Antibody variants against a clostridial glucosyl-3-phosphoglycerate synthase

The target was this glucosyl-3-phosphoglycerate synthase sequence from Clostridia: MRVTAIIPAYNEENRIENVIIPALETEVLSNIIVIDDGSEDLTSEVASKFNIELIKLPKNVGKADAIKQGIQHCGNTSDIIVFLDGDLMGLTSHHLHQLISPVLQNEFDMTIGVFKSGRHTTDLAQMIAPNLSGQRAMKSYIAHEILDLEVSGYGIEVAISKLIKKKNLRTAHVFWENVSHVTKEEKVGISKGSIWRMKMYKDIVKHWLH

The starting binder was this antibody Fv: VH: QVQLQESGPGLVKPSETLSLTCTVSGFTDDDFSAHWVRQAPGKGLEWLGVIDDEGSSVYNTPFTSRLTISVDTSKNQFSLKLSSVTAADTAVYYCARLEIGEEIHWGQGTLVTVSS VL: EIVLTQSPDFQSVTPKEKVTITCRASQSILTGLHWYQQKPDQSPKLLIKHAFILESGIPSRFSGSGSGTDFTLTINSLEAEDAATYYCQQKLNNPHTFGQGTKLEIK

Predicted starting complex, target first:
């Protein structure tokens, strides 16, 4: 079984190695593809220092289109495709084994990595809407069905959730402890972070109601 | 079973507007893309454009000034209008539709002849 | 605009032989190439999507390969019903484009 990870990244020069290193330590991954989605910073330079496959897009095309190009680059060389965001913190090879193993063992067609926070506020979005997670492992044929999705106005994760229902896919949530994204609070500072948190929750509720 | 049927006049006079409707039957989802493709007699396939369920459209470059593709989800129809036609627009016109999780479906095609 | 150039334009073929049709893209389209079959007075029929994925209901004698700019459609043991015109298509970039077609006839 050949397993490929696809890691879209845009302006992640300080964070991309936190995903690449654990992925390289995960022996079941036979290939790692980083898609640099037209970054303006040193994302590609940082990624190129690792033994991974780097695809540098000439301009930013968005996460959905970057992921599609990663799938197309795999072609028919992979049996399982893994999507990972380029800004994860705390990711380990153990988390990746948890995500990949149920698909490898043919127990499920797709797994979804969900941040387990318990009572931690930075993980509230994942607890409310786990189908919005960008961390997934799936059989390759499912990843190729994503190429036929024309996503507009929605994130690719919502479109994938519709595909799961339509194809009646066997899915499971894999709960990851001590993993998170860099929050908008951390990107913009403490005082602005409180405002961003309020805006983030409003955006989540708006999508949930629709 | 999604089925598509093109309809419209088979003969159009030069300089007039070619107008076609594609009617979709069967159970359909809200998320789709709808295409028009034509084929002049003895020639290859030519993509004209696409429209999605939200009305966002993209046209092939030579047709941007003459072509309008529209969708009416309440009638399960989408349409094509091509203005200022000439004999070069004589072709079989196909509609095609793709939705999430489905294979692409094609209509049977309809011949439109541009002649005085 | 991405130009697709097929080869050959025409081929006379014998039943049970292996047939190969090529399509070359003017720039890389990764695996974003699709193959259609069209018989006279019929609509196009999708055979292979994304360079190598066989569409449901298509006989296993059809296969596709390639990525980047060079793509191949293969018919491993030609049957008389395979006499048709074959088109490659890309829809990775707008506008979507088709190759000029390859006509297969039975000897």
């Amino acid at each position: 079984m050949r397993v490929t990870a696809i890691i879209p990244a845009y302006n992640e020069e300080n964070r991309i190695e936190n995903v690449i290193i654990p992925a390289l330590e995960t022996e079941v991954l036979s290939n790692i593809i980083v898609i640099d989605d037209g970054s303006e910073d040193l994302t590609s330079e940082v990624a190129s220092k690792f033994n991974i496959e780097l695809i540098k897009l000439p301009k930013n095309v968005g996460k959905a289109d970057a992921i599609k190009q990663g799938i197309q680059h795999c072609g028919n060389t992979s049996d399982i495709i893994v999507f990972l965001d380029g800004d994860l913190m705390g990711l380990t090879s153990h988390h990746l084994h948890q995500l990949i193993s149920p698909v490898l063992q043919n127990e499920f067609d797709m797994t979804i990595g969900v941040f387990k926070s318990g009572r931690h506020t930075t993980d509230l979005a994942q607890m409310i809407a786990p189908n919005l997670s960008g961390q997934r492992a799936m059989k390759s044929y499912i990843a190729h069905e994503i190429l036929d999705l024309e996503v507009s106005g929605y994130g690719i994760e919502v479109a994938i959730s519709k595909l799961i229902k339509k194809k009646n896919l066997r899915t499971a949530h894999v709960f990851w402890e001590n993993v998170s994204h860099v929050t908008k609070e951390e990107k913009v500072g403490i005082s602005k972070g409180s405002i961003w948190r309020m805006k983030m929750y409003k955006d989540i509720v708006k999508h949930w109601l629709h | 079973q999604v089925q598509l049927q093109e309809s419209g006049p088979g003969l159009v006079k030069p300089s007039e507007t070619l107008s076609l409707t594609c009617t979709v039957s069967g159970f359909t989802d809200d998320d789709f893309s709808a295409h028009w493709v034509r084929q002049a007699p003895g020639k290859g396939l030519e993509w004209l454009g696409v429209i999605d369920d939200e009305g966002s459209s993209v046209y092939n470059t030579p047709f941007t000034s003459r072509l309008t593709i529209s969708v009416d989800t309440s009638k399960n129809q989408f349409s094509l209008k091509l203005s200022s036609v000439t004999a070069a627009d004589t072709a079989v016109y196909y509609c095609a539709r793709l939705e999430i999780g489905e294979e692409i479906h094609w209509g049977q095609g309809t011949l439109v002849t541009v002649s005085s | 605009e991405i130009v697709l150039t097929q080869s050959p334009d025409f081929q006379s073929v014998t039943p049970k032989e292996k047939v190969t049709i090529t399509c070359r893209a003017s720039q890389s389209i990764l695996t974003g190439l699709h193959w259609y079959q069209q018989k006279p007075d019929q609509s196009p029929k999708l055979l292979i999507k994304h360079a190598f994925i066989l569409e449901s209901g298509i006989p296993s004698r059809f296969s596709g390969s390639g990525s980047g700019t060079d793509f191949t459609l293969t018919i491993n043991s030609l049957e008389a019903e395979d006499a048709a015109t074959y088109y490659c298509q890309q829809k990775l970039n707008n506008p979507h484009t088709f190759g000029q077609g390859t006509k297969l006839e039975i000897k």

Heavy and light chain residues carry the prefixes H: and L:, target residues have none, and numbering is sequential along each chain. All structures and rankings here came from computation, with no affinity measured.

The site centred on a target loop, L149 to Y154, and its flanking helices, with a neighbouring patch around Q72 and N76. In the starting model, acidic heavy chain residues faced K162 and K166, while CDR-H3 rested against L149 and L163. The light chain covered H144, L147, D148 and the neighbouring patch. This design was the first baseline, and any variant that outranked the baseline replaced it.

The first swap, H:G101E, replaced a CDR-H3 glycine whose backbone hydrogen-bonded to K167. The variant ranked worse and could not be placed reliably on the target. Glutamate near lysines looks attractive, but the loop may have needed glycine's small size or backbone freedom.

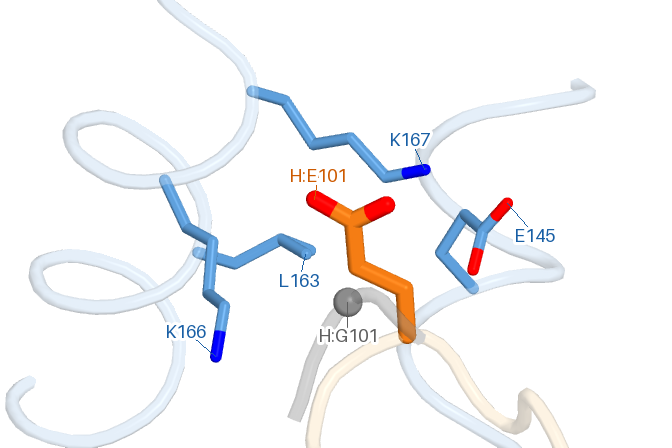
H:G101E laid onto the earlier pose, with the old residue gray, the new one orange, and target residues E145, L163, K166 and K167 blue. Each close-up shows one of several predicted models, with close polar atoms joined by dashes; a bond that most other predictions lack is treated as absent in the text.

Next came H:D29L, H:I100L and L:L92Y together. H:D29 had formed a salt bridge with K166, H:I100 had lain against L149 and L163 with a backbone hydrogen bond to K166, and L:L92 had grazed Q72. The result was a poorer predicted binder, with an uncertain pose. Losing the charge pair or reshaping the hydrophobic contact could have been responsible, but the swaps could not be separated.

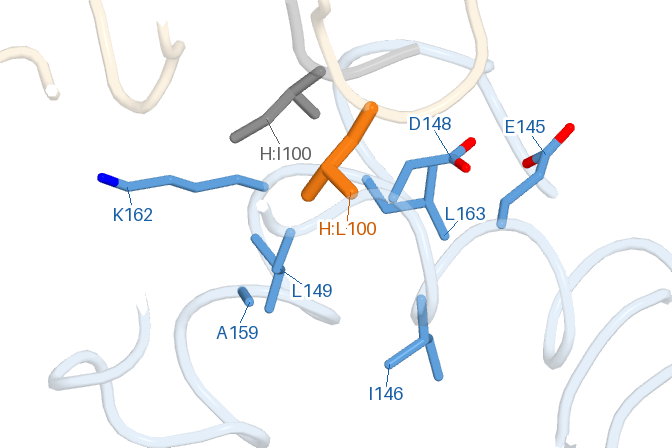
H:I100L among target residues E145, I146, D148, L149, A159, K162 and L163.

L:F52P replaced the CDR-L2 ring that covered G75, N76 and H144. It ranked worse, and no dependable pose emerged. Proline probably offered too little surface for this patch and may also have distorted the loop.

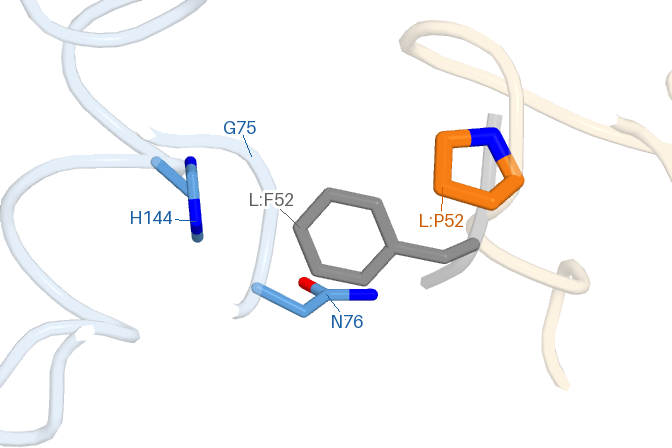
L:F52P beside target residues G75, N76 and H144.

In CDR-H2, H:D52Y put tyrosine in place of an aspartate that only brushed S152. This variant ranked below the baseline. Its placement was unreliable, so crowding of the target loop by the ring remained only a guess.

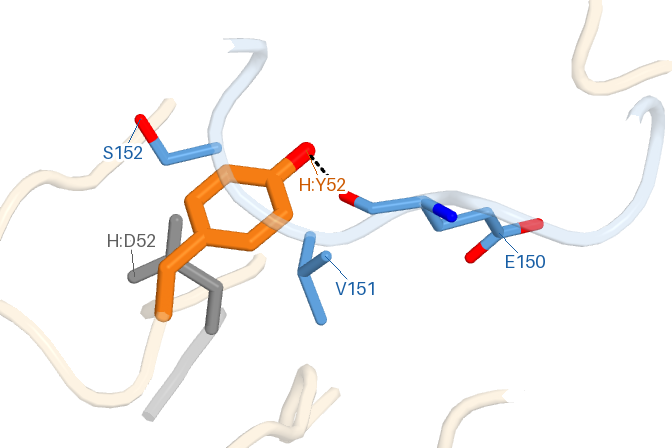
H:D52Y beside target residues E150, V151 and S152.

H:E99D shortened the CDR-H3 glutamate that paired with K166. Predicted binding was poorer, and the pose was unresolved. Since the charge was unchanged, the salt bridge likely depended on glutamate's extra reach.

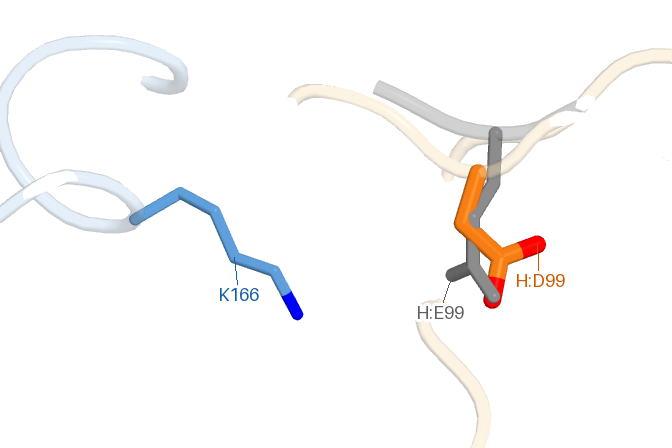
H:E99D with target residue K166.

Still on the starting design, L:I53M changed a CDR-L2 isoleucine that leaned on H144. It ranked better and became the baseline. Methionine kept the H144 contact, while across the interface H:H35 gained a hydrogen bond to E150 and H:L98 settled against the same residue. A flexible, unbranched side chain may have let the whole Fv seat more comfortably.

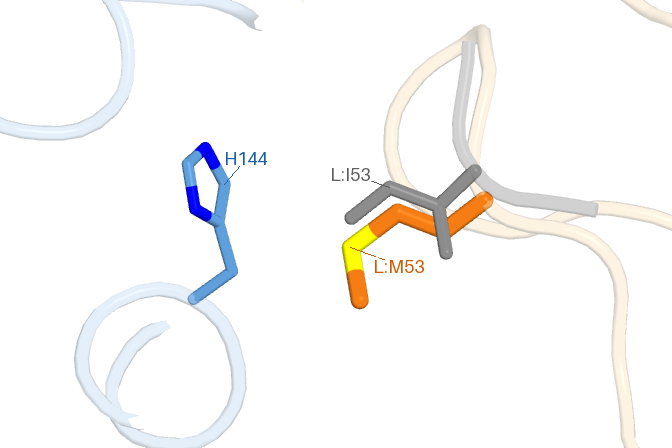
L:I53M with target residue H144.

H:D31F replaced a CDR-H1 aspartate that, in this baseline, touched Y154 and formed a salt bridge with K162. The variant was a far better predicted binder and was carried forward. Phenylalanine lay against both Y154 and K162, and H:D52 gained a hydrogen bond to the S152 backbone. Contact with the tyrosine ring and the lysine's hydrocarbon stem plausibly outweighed the lost charge pair.

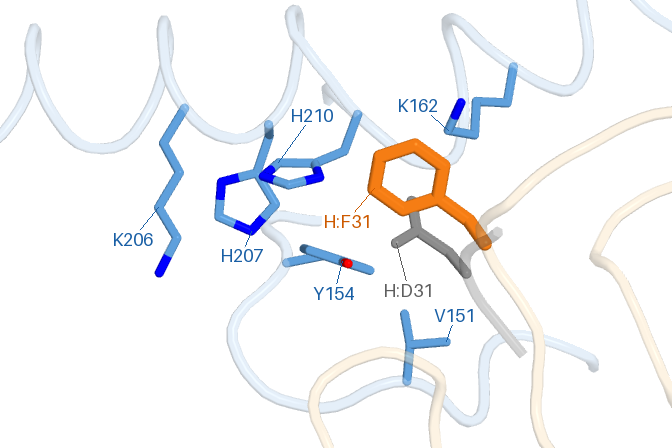
H:D31F with target residues V151, Y154, K162, K206, H207 and H210.

L:N94Y enlarged a CDR-L3 asparagine that had no persistent contact with the target. It ranked worse and was set aside. The tyrosine only skimmed E150 and V151, while H:S33 lost its contact with E150 and H:D52 its hydrogen bonds to S152. In this setting, the ring seemed to disturb the heavy chain's hold on the loop for little return.

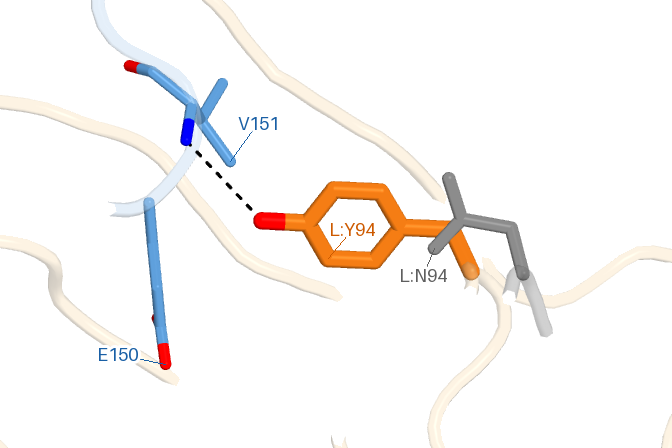
L:N94Y beside target residues E150 and V151.

Another variant combined H:D30Q, H:L98R and L:F52S. H:D30 had made no lasting contact, H:L98 had rested on E150, and L:F52 had covered G75, N76 and H144. The combination ranked far worse and gave no trustworthy pose. Loss of the L:F52 ring was a reasonable suspect given the proline result, though either heavy chain swap could have contributed.

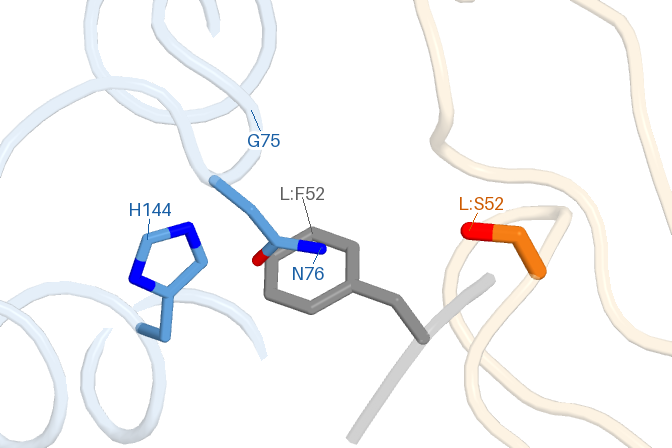
L:F52S beside target residues G75, N76 and H144.

H:F32D, H:E102H and L:M53Y were then applied together. The old heavy chain residues had lightly touched V151 and K166, respectively, and L:M53 had sat against H144. This was a much poorer predicted binder, whose position on the target was uncertain. H:F32 may have supported its own loop, or tyrosine may have fitted badly beside H144, but the contacts did not settle the cause.

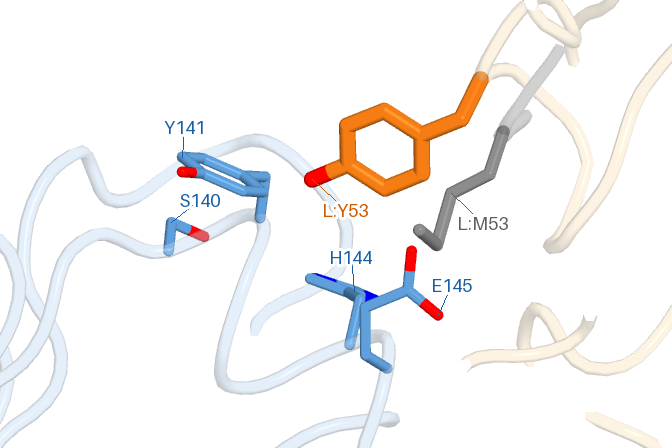
L:M53Y with target residues S140, Y141, H144 and E145.

The next set was H:E54M, H:G101Q and L:K49R. H:E54 had lain against Y154 and hydrogen-bonded to it, H:G101 had sat just within reach of E145, L163 and K167, and the framework residue L:K49 had formed salt bridges with E145 and D148. The ranking was far worse, with no reliable pose, leaving the baseline at L:I53M plus H:D31F. Replacing the glycine may again have hurt, but so might altering either set of polar contacts.

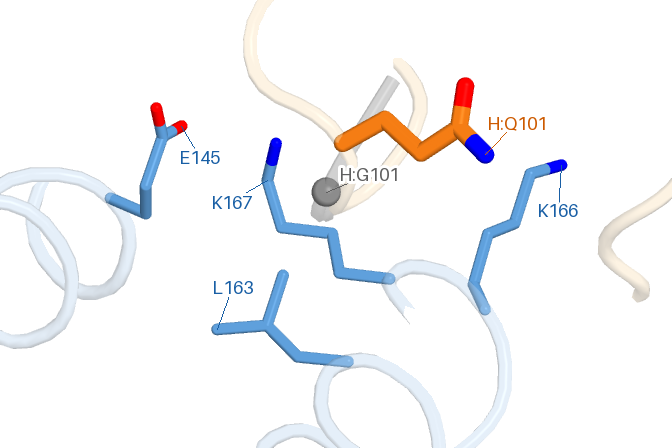
H:G101Q among target residues E145, L163, K166 and K167.

H:F31D, L:L92Y and L:N94Y came as a group. H:F31 had pressed against Y154 and K162, L:L92 had grazed Q72, and L:N94 had lacked a steady partner. The variant ranked better, and all three swaps entered the baseline. The restored H:D31 touched Y154 and K162 and regained its salt bridge. L:Y92 hydrogen-bonded to Q69 and lay against Q72, while L:Y94 and H:V50 both met V151. The hydrogen bonds from H:D52 to S152 and the H:L98 contact with E150 were lost.

Each of these residues had appeared on the losing side of an earlier comparison, so context apparently mattered. The design differed from the earlier L:I53M baseline only by the two tyrosines, suggesting that together they helped by extending the CDR-L3 contact surface. Neither could be credited alone, nor was aspartate shown to beat phenylalanine at H:31.

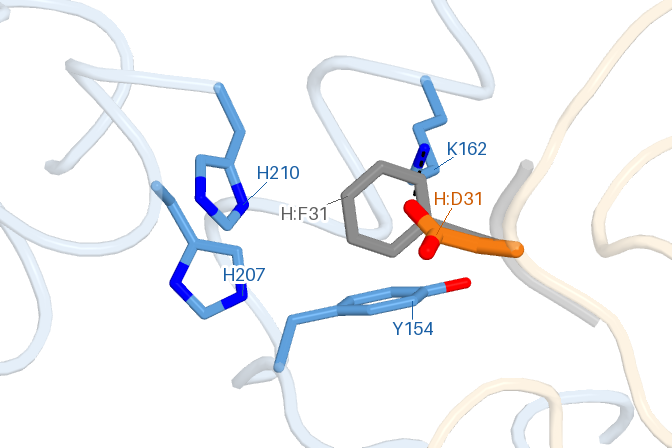
H:F31D with target residues Y154, K162, H207 and H210.

L:M53T shortened the methionine, which by now reached both Y141 and H144. The variant was a poorer predicted binder and was dropped. Threonine made no consistent target contact, and L:Y92 no longer rested on Q72. Like the original isoleucine, threonine branches close to the backbone, and it probably lacked the reach for this helix.

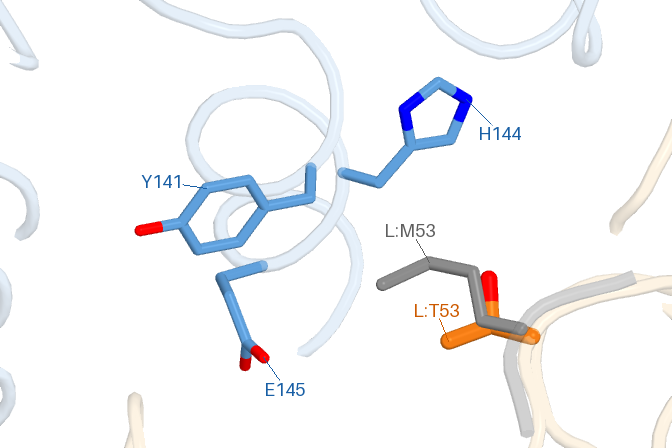
L:M53T beside target residues Y141, H144 and E145.

H:I100A trimmed the isoleucine that nestled among L149, A159, K162 and L163 while its backbone hydrogen-bonded to K166. It ranked far worse and could not be positioned with confidence. Alanine can make the same backbone bond, so the likely cost was the emptied hydrophobic patch.

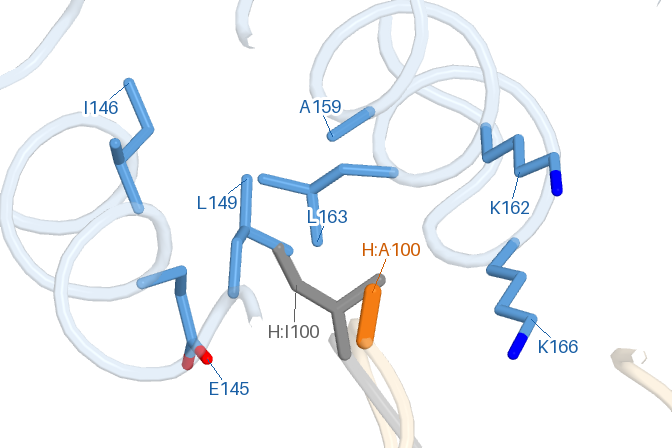
H:I100A among target residues E145, I146, L149, A159, K162, L163 and K166.

The best design overall differed from the start by L:I53M, L:L92Y and L:N94Y. It ranked far better than the start and had a confidently predicted interface.

Its sequence was: VH: QVQLQESGPGLVKPSETLSLTCTVSGFTDDDFSAHWVRQAPGKGLEWLGVIDDEGSSVYNTPFTSRLTISVDTSKNQFSLKLSSVTAADTAVYYCARLEIGEEIHWGQGTLVTVSS VL: EIVLTQSPDFQSVTPKEKVTITCRASQSILTGLHWYQQKPDQSPKLLIKHAFMLESGIPSRFSGSGSGTDFTLTINSLEAEDAATYYCQQKYNYPHTFGQGTKLEIK

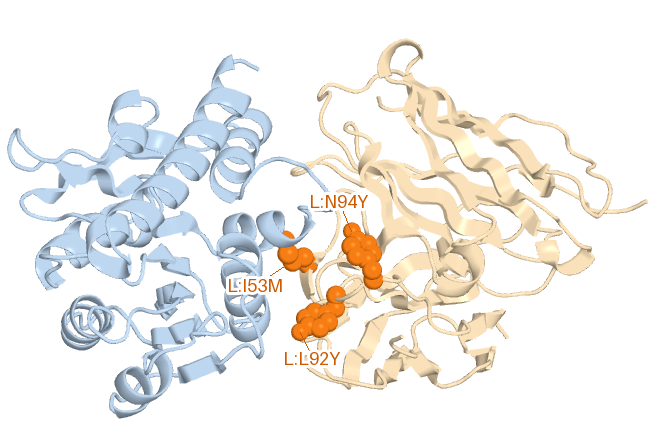
The final complex, with the target pale blue, the binder pale orange and the side chains that differ from the start as orange spheres.

Taken together, the predictions favored a hydrophobic anchor surrounded by complementary charges. That meant isoleucine at H:100 against L149 and L163, a full-length glutamate at H:99 for K166, and, in the best model, H:D29 facing K162 and K166 and L:K49 facing E145 and D148. In that model E150 was held by H:S33, H:H35 and L:K91, none of which was varied. H:31 met Y154 and K162 as either aspartate or phenylalanine, with the ring preferred in the only direct comparison.

On the light chain, the predictions favored phenylalanine at L:52 and a long, flexible methionine at L:53 around H144, plus tyrosines at L:92 and L:94 together, reaching Q69, Q72 and V151. They argued against shortening H:99, H:100 or L:53, removing the L:52 ring, putting a large side chain at H:101 or H:52, and adding the L:94 tyrosine by itself.